An arginine, set between a leucine and a glycine in a lysine-rich loop, is the most distinctive residue on the surface examined here. It belongs to the target, an RNA-binding S4 domain-containing protein, and the binder is an antibody Fv.

Target sequence: MPETKKIKINTEYIKLDQLLKFAGLTMTGGEAKTAVASGSVMVNGAPCLLRGKKIRAGDTVSYNGVVIEVISQ

Starting design: VH: EVQLVESGGGLVQPGGSLRLSCAASGFNFNNYVIDWVRQAPGKGLEWVADVFSNPFFKIYNQRFKGRFTLSVDRSKNTLYLQMNSLRAEDTAVYYCARENDFHWAFDYWGQGTLVTVSS VL: DIQMTQSPSSLSASVGDRVTITCKASQDVDDELAWYQQKPGKAPKLLIYSASNLQTGVPSRFSGSGSGTDFTLTISSLQPEDFATYYCQQYYAYPYTFGQGTKVEIK

Modelled complex:
Amino acid sequence: MPETKKIKINTEYIKLDQLLKFAGLTMTGGEAKTAVASGSVMVNGAPCLLRGKKIRAGDTVSYNGVVIEVISQ
Amino acid sequence: EVQLVESGGGLVQPGGSLRLSCAASGFNFNNYVIDWVRQAPGKGLEWVADVFSNPFFKIYNQRFKGRFTLSVDRSKNTLYLQMNSLRAEDTAVYYCARENDFHWAFDYWGQGTLVTVSS
Amino acid sequence: DIQMTQSPSSLSASVGDRVTITCKASQDVDDELAWYQQKPGKAPKLLIYSASNLQTGVPSRFSGSGSGTDFTLTISSLQPEDFATYYCQQYYAYPYTFGQGTKVEIK
């Protein structure tokens, strides 16, 4: 079963690699960058290779069995 | 102090091979992406590849088509670039550079090592 | 590949002049653009990251602006130590690419 988290952002968006680190799915920025580059990260159900992809409230991101739902504060 | 030191450059004939080293100190090598960037004499900069050591991951500029291979020795904090089937166009100073772990621009560079491919 | 085109290729300016260098990307690179300074015989040095953020230790006379495809590096008051070649670089998409460089000469 996937673990699901809701992550609140107080800005218009957060970049994908920053979100992975902010949400604790990766320990380092380098891990986040490589996870995205390897095709291991899904945004809204599709693989995303853009580490700078702008993630907004209503988007979902999954990595390593964890699903993030991004919500506004 | 963050330092990157390249070595292993030299003169090699076309078709030959050469192994470059990038020795890192003053930071946790496992937390940063390291890139190779080259510069032909009197020319601009060209990105060659990047590597992350933990977990091991690498991306190459496709124009090198498997001629270049990256490896790491975590115990020595050292990145290697194995260059095979060398051509005159590979003549360049080869730099290693560290990506900042927040914004990804190359915040520290080594001094470079010169590779000359000539008959 | 995303091509980065700098203008001008070279310029001469006097100490105290305002210098502007432009960089144009062949595709949208958002704000994922850096500027580097390179002096003869030396490695490049990071000046600006994310299009407009000044790297720690870089003098405030350097500034960057732009997003998308059109970017500018400005030196507000040129100093003798600013004689160098300047490169823009996109890191939005692989392969990372650099502009051809702009050589700034001090008169």
């Amino acid at each position: 079963m996937p673990e699901t988290k809701k992550i609140k952002i107080n800005t218009e968006y957060i970049k994908l690699d920053q979100l992975l680190k902010f949400a604790g799915l990766t320990m380092t920025g380098g891990e986040a960058k490589t996870a995205v580059a390897s095709g291991s990260v899904m945004v809204n159900g599709a693989p995303c290779l853009l580490r700078g992809k702008k993630i907004r409230a209503g988007d979902t991101v999954s990595y390593n069995g964890v699903v993030i739902e991004v919500i506004s504060q | 102090e963050v330092q990157l030191v390249e070595s292993g450059g030299g003169l090699v004939q076309p078709g030959g091979s050469l192994r470059l080293s990038c020795a890192a100190s003053g930071f946790n090598f496992n937390n940063y992406v390291i890139d190779w960037v080259r510069q032909a004499p009197g020319k601009g900069l060209e990105w060659v590849a990047d590597v992350f050591s933990n977990p091991f991951f690498k991306i190459y500029n496709q124009r090198f088509k498997g001629r270049f291979t990256l490896s790491v020795d975590r115990s020595k904090n050292t990145l290697y670039l194995q260059m095979n089937s060398l051509r005159a166009e590979d003549t360049a100073v080869y730099y290693c550079a560290r990506e900042n772990d927040f914004h990804w621009a190359f915040d520290y560079w080594g001094q470079g090592t010169l590779v000359t491919v000539s008959s | 590949d995303i091509q980065m085109t700098q203008s001008p290729s070279s310029l001469s300016a006097s100490v105290g002049d305002r210098v502007t260098i432009t960089c144009k990307a062949s595709q949208d690179v958002d704000d994922e653009l850096a500027w580097y300074q390179q002096k003869p015989g030396k490695a490049p040095k990071l000046l600006i990251y994310s299009a407009s953020n000044l790297q720690t230790g870089v003098p405030s006379r350097f500034s960057g602006s732009g997003s998308g495809t059109d970017f500018t590096l400005t030196i507000s008051s040129l100093q003798p130590e600013d004689f160098a070649t300047y490169y823009c670089q996109q890191y939005y998409a692989y392969p990372y690419t650099f502009g051809q460089g702009t050589k700034v000469e001090i008169k």

Residues are numbered sequentially along each chain, not by an antibody convention. Nothing here is measured experimentally; all structures and binding effects are computational predictions. Each mutant is built on and compared with the baseline, the best design so far. The first baseline is the starting design, which cannot be placed reliably on the target.

The first mutant, W to G at heavy-chain position 104, is predicted to be neutral. Removing this bulky CDR-H3 side chain leaves the binding mode unresolved, and the baseline is unchanged.

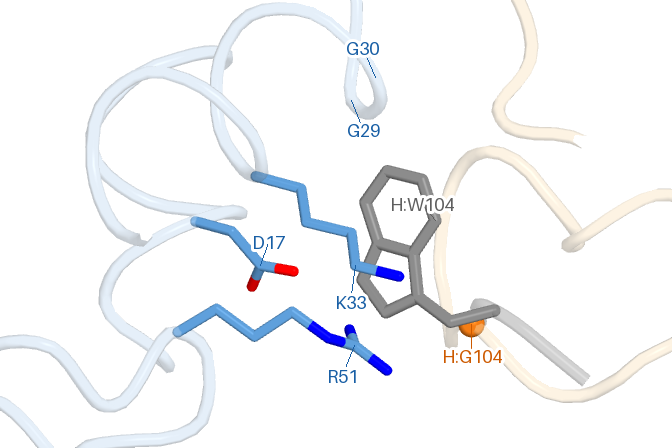
W to G at heavy-chain position 104 near target D17, K33 and R51, with the old side chain gray, the new residue orange and target residues blue. The close-ups each come from a single predicted structure, whose polar contacts are dashed; some don't hold up in repeat predictions, and the text doesn't count them.

Combining E to K at heavy-chain position 99 with D to Y at light-chain position 31 and E to R at light-chain position 32 is predicted to be deleterious. Neither design has a dependable placement. The replacements make CDR-H3 and CDR-L1 more positive, which may suit a lysine-rich target poorly, and they are discarded.

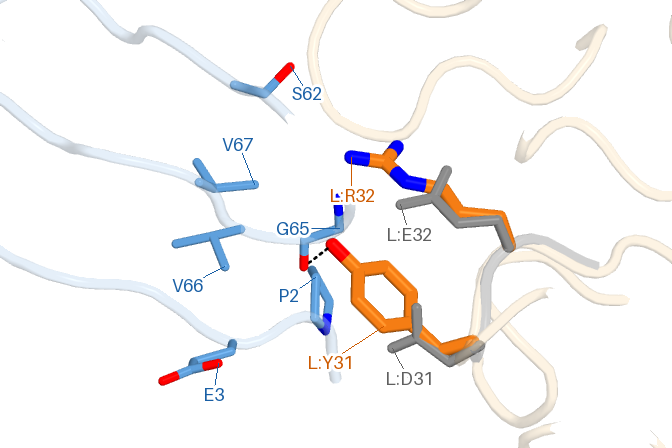
D to Y at light-chain position 31 and E to R at position 32, with the old binder laid onto the new pose near target P2, E3 and V66.

A mutant with F to H at heavy-chain position 52 and W to D at heavy-chain position 104 underperforms in silico and is dropped. Aromatic residues in CDR-H2 and CDR-H3 become more polar, but the complex remains too uncertain for contacts to explain the result.

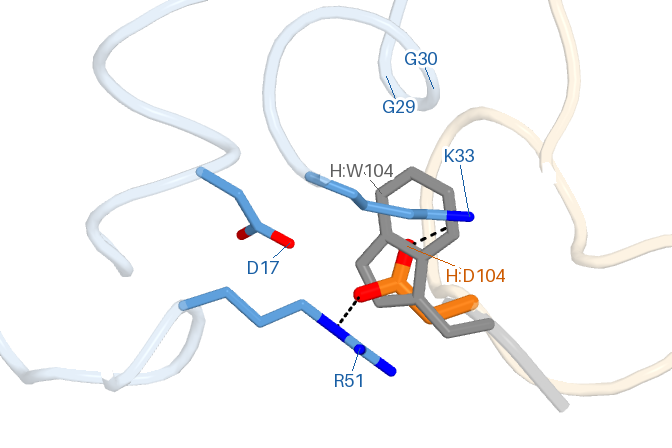
W to D at heavy-chain position 104, with target D17, K33 and R51.

With F to L at heavy-chain position 52, D to L at light-chain position 31 and Y to L at light-chain position 96, the Fv is predicted to bind worse. Leucines displace two rings and a charge without settling the pose, so the baseline stands.

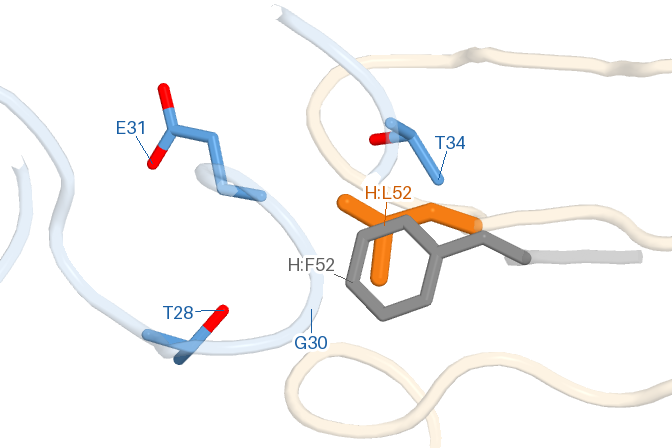
F to L at heavy-chain position 52, with target T28, G30, E31 and T34.

Pairing F to L at heavy-chain position 52 with E to D at light-chain position 32 is expected to hurt. Both replacements are conservative, giving a smaller hydrophobic group and a shorter acid. No trustworthy contacts distinguish their effects, and neither is kept.

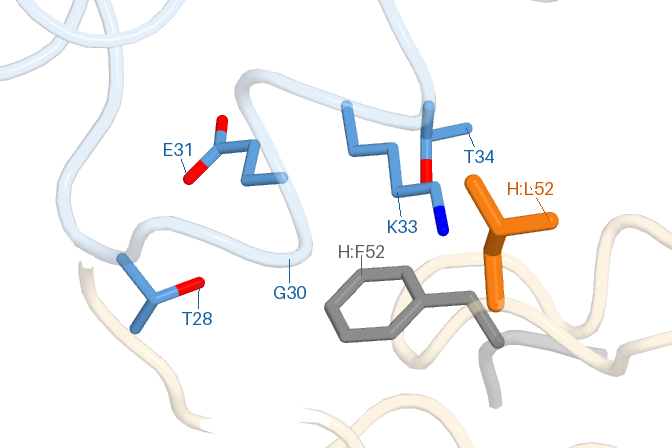
F to L at heavy-chain position 52, with target G30, E31, K33 and T34.

The combination of F to M at heavy-chain position 52, D to H at light-chain position 30 and Y to T at light-chain position 91 underperforms in silico, again without a defined binding mode, and is set aside. Every mutant so far lacking heavy-chain F52 fares worse, which suggests that the ring is useful, although each carries other replacements too.

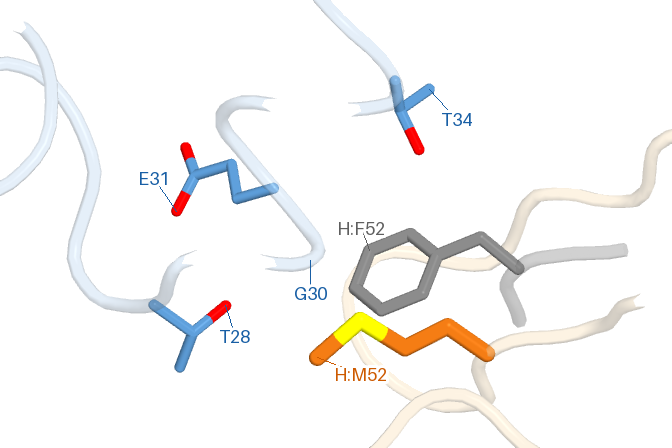
F to M at heavy-chain position 52, with target T28, G30, E31 and T34.

H to Y at heavy-chain position 103 is predicted to be neutral. Exchanging one polar ring for a larger one in CDR-H3 does not resolve the complex, and the starting design remains the baseline.

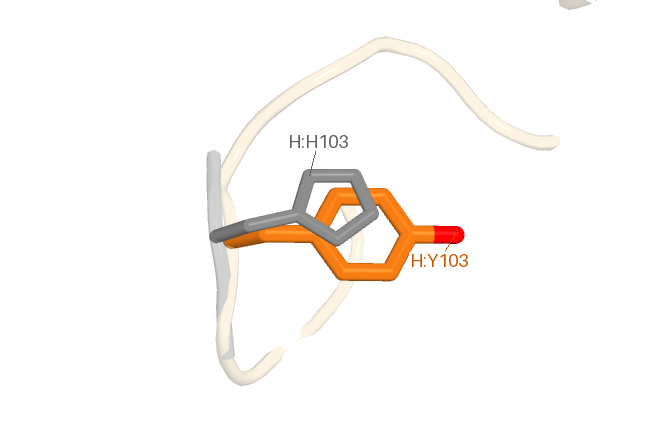
H to Y at heavy-chain position 103, with no target residue close enough to be drawn.

Together, N to A at heavy-chain position 31 and F to W at heavy-chain position 102 are predicted to be beneficial, and this mutant becomes the baseline. A well-defined interface now appears. Heavy-chain A31 in CDR-H1 rests against target T28 and forms a backbone-to-backbone hydrogen bond with target G30. Heavy-chain W102 in CDR-H3 lies against Q18 and K21 on a target helix, and its backbone hydrogen-bonds to that glutamine. The broad indole plausibly covers the hydrocarbon portions of these long side chains, but the credit cannot be divided between the replacements.

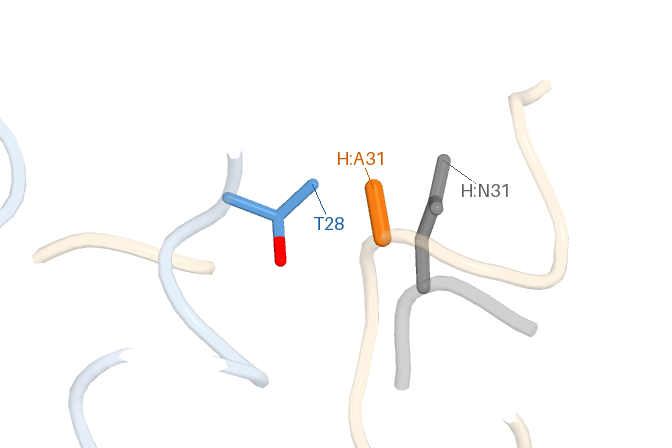
N to A at heavy-chain position 31, beside target T28.

A mutant combining W to G at heavy-chain position 104, D to Q at light-chain position 30 and A to P at light-chain position 93 is predicted to bind far better and becomes the baseline. Heavy-chain W104 had hydrogen-bonded to target D17 and contacted target G29, K33 and R51; the glycine only grazes R51. Heavy-chain V33 and E99 now meet target K33, and heavy-chain D101 hydrogen-bonds to the backbone of target G29, so the lost bulk may let neighbors approach.

Light-chain Q30 trades the aspartate's salt bridge with target K54 for simple contact with that lysine and a hydrogen bond to the backbone of target G52. Light-chain P93 brushes target L50, where alanine had no consistent partner, and light-chain Y91 loses its backbone hydrogen bond to target R51. The glycine was neutral alone in the starting design, so any benefit it brings presumably depends on the other replacements.

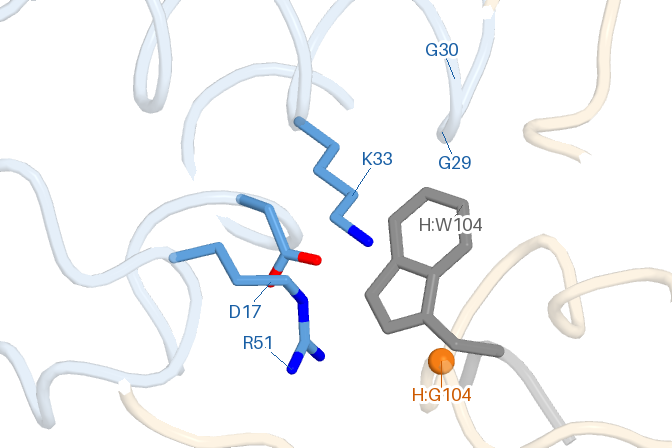
W to G at heavy-chain position 104, with target D17, G29, K33 and R51.

Introducing A to H at heavy-chain position 31, W to N at heavy-chain position 102 and P to M at light-chain position 93 is expected to hurt greatly, so the baseline is retained. The histidine still touches target T28 but lacks the backbone bond to target G30. The asparagine hydrogen-bonds to target K21 and keeps the backbone bond to target Q18, yet loses the indole's packing against both. The methionine meets target L50 more fully, while light-chain Q30, E32 and Y92 all lose hold of target G52. New contacts, including one from heavy-chain D101 to the target G30 backbone, apparently fail to offset these losses.

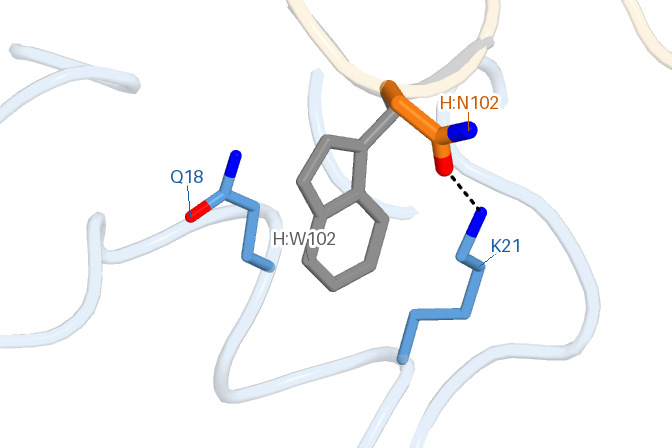
W to N at heavy-chain position 102, with target Q18 and K21.

A to L at heavy-chain position 31 is predicted to be neutral and is not adopted. Leucine keeps the contact with target T28 but gives up the backbone bond to target G30. Heavy-chain V33 and E99 leave target K33, while light-chain Y91 regains its bond to target R51. This position seems to tolerate some bulk, and losing the G30 bond is probably not enough to explain the previous mutant's decline.

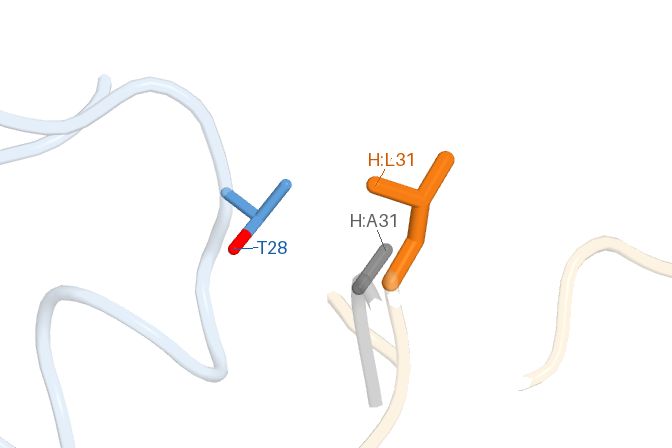
A to L at heavy-chain position 31, beside target T28.

Y to W at light-chain position 96 outperforms the baseline in silico and is carried forward. In this CDR-L3 position, tyrosine hydrogen-bonded to target K33, whereas tryptophan lies against target R51, which also gains a salt bridge with heavy-chain E99. Target K33 loses its salt bridge with heavy-chain D50 and its packing with heavy-chain V33 and E99, instead hydrogen-bonding to the backbone of heavy-chain D101 and W102. This single replacement suggests that arginine is well served by a large aromatic face plus a nearby carboxylate.

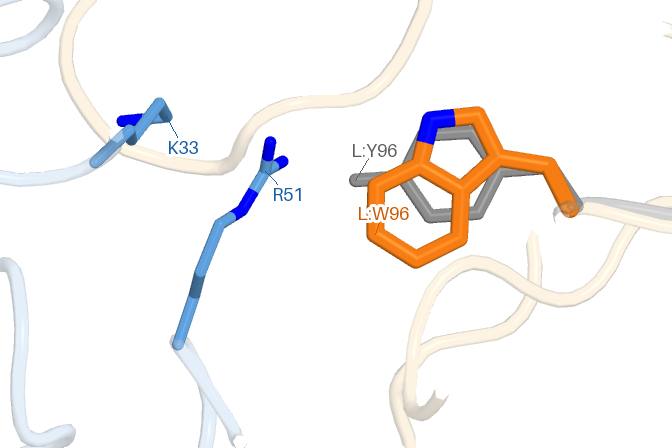
Y to W at light-chain position 96, with target K33 and R51.

A mutant bearing W to F at heavy-chain position 102, Y to L at light-chain position 94 and W to Y at light-chain position 96 is predicted to be strongly deleterious and is rejected. Phenylalanine retains contact with target Q18 but loses target K21 and the backbone bond to target K33. Leucine finds no lasting partner, where light-chain Y94 had touched target A37 and hydrogen-bonded to target R51. The restored light-chain Y96 bonds to target K33 again, and heavy-chain D50 and E99 pair with that lysine. Target R51 gains a bond to the heavy-chain H103 backbone but loses its aromatic and acidic partners, a likely part of the cost.

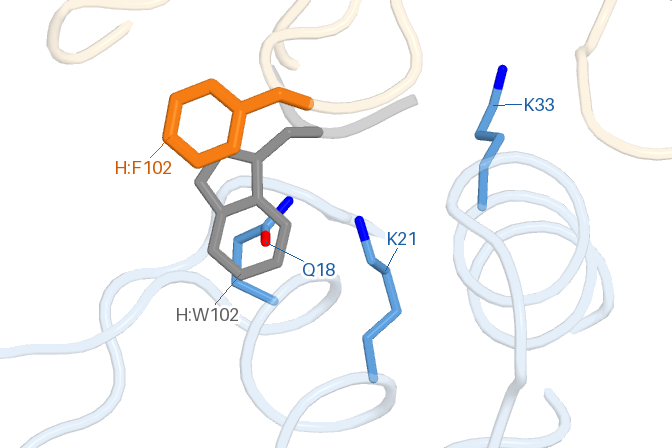
W to F at heavy-chain position 102, with target Q18, K21 and K33.

With E to K at heavy-chain position 99, D to E at heavy-chain position 101 and E to Y at light-chain position 32, the Fv is predicted to bind far worse, and the baseline holds. The complex can no longer be modelled reliably. The original acids formed salt bridges with target R51, K21 and K15, respectively, and heavy-chain D101 also bonded to target G29 and K33. Reversing one charge, displacing another and removing the third probably disrupts this network, though the individual effects are unknown.

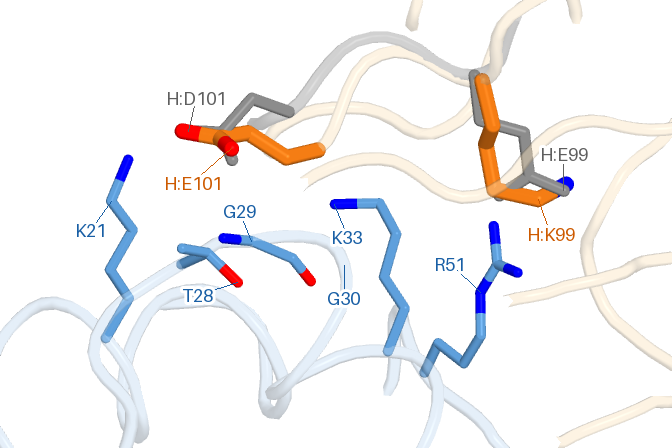
E to K at heavy-chain position 99 and D to E at position 101, laid onto the earlier design's pose near target K21, K33 and R51.

Y to R at light-chain position 92 underperforms by a wide margin in silico and is discarded. The CDR-L3 tyrosine lay against target L50 and G52, while the arginine mutant has no dependable placement. Loss of a flat packing surface and repulsion from the basic target loop are both plausible causes.

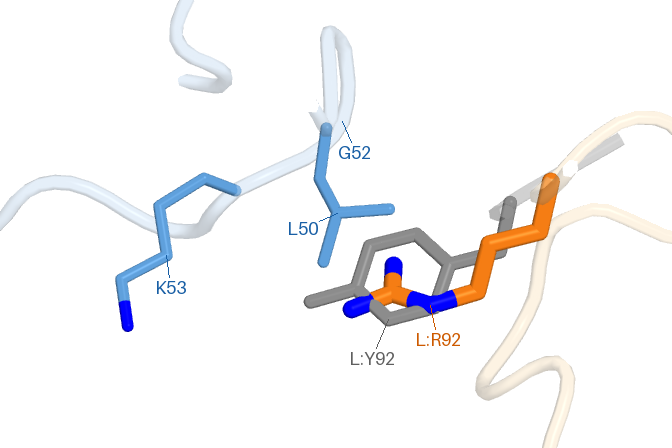
Y to R at light-chain position 92, with target L50, G52 and K53.

The best design overall is the mutant that introduced light-chain W96. It also carries heavy-chain A31, W102 and G104 and light-chain Q30 and P93. It has a confidently modelled interface and is predicted to bind far better than the starting design.

Final design: VH: EVQLVESGGGLVQPGGSLRLSCAASGFNFNAYVIDWVRQAPGKGLEWVADVFSNPFFKIYNQRFKGRFTLSVDRSKNTLYLQMNSLRAEDTAVYYCARENDWHGAFDYWGQGTLVTVSS VL: DIQMTQSPSSLSASVGDRVTITCKASQDVQDELAWYQQKPGKAPKLLIYSASNLQTGVPSRFSGSGSGTDFTLTISSLQPEDFATYYCQQYYPYPWTFGQGTKVEIK

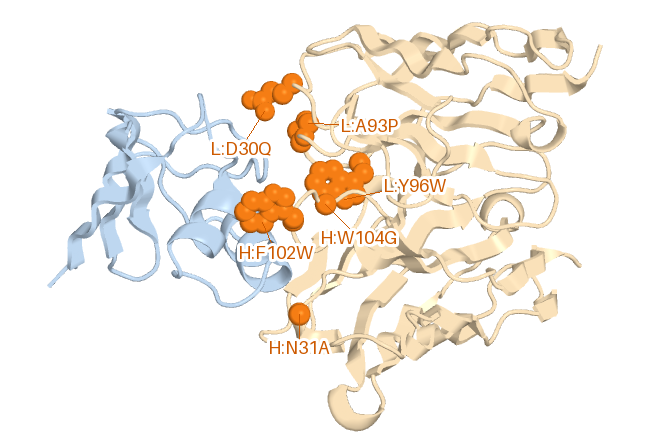
The whole final complex, with the target pale blue, the binder pale orange and side chains that differ from the start as orange spheres.

For this target, the predictions favor acids facing its basic residues: heavy-chain E99 at target R51, heavy-chain D101 at target K21, and light-chain D31 and E32 at target K15. They also favor aromatic surfaces, with light-chain W96 and Y94 around target R51, light-chain Y92 over target L50 and G52, and heavy-chain W102 against target Q18 and K21. Heavy-chain F52 and F57 cover the target helix from G30 to S38. Of these positions, only light-chain 92 and 96 are tested individually.

Heavy-chain position 31 accepts alanine or leucine beside target T28. Glycine at heavy-chain position 104, glutamine at light-chain position 30 and proline at light-chain position 93 are favored as a set. The predictions argue against adding positive charge opposite the basic loop of the target, removing the paired acids, or shrinking the aromatic side chains that cover its arginine and helices.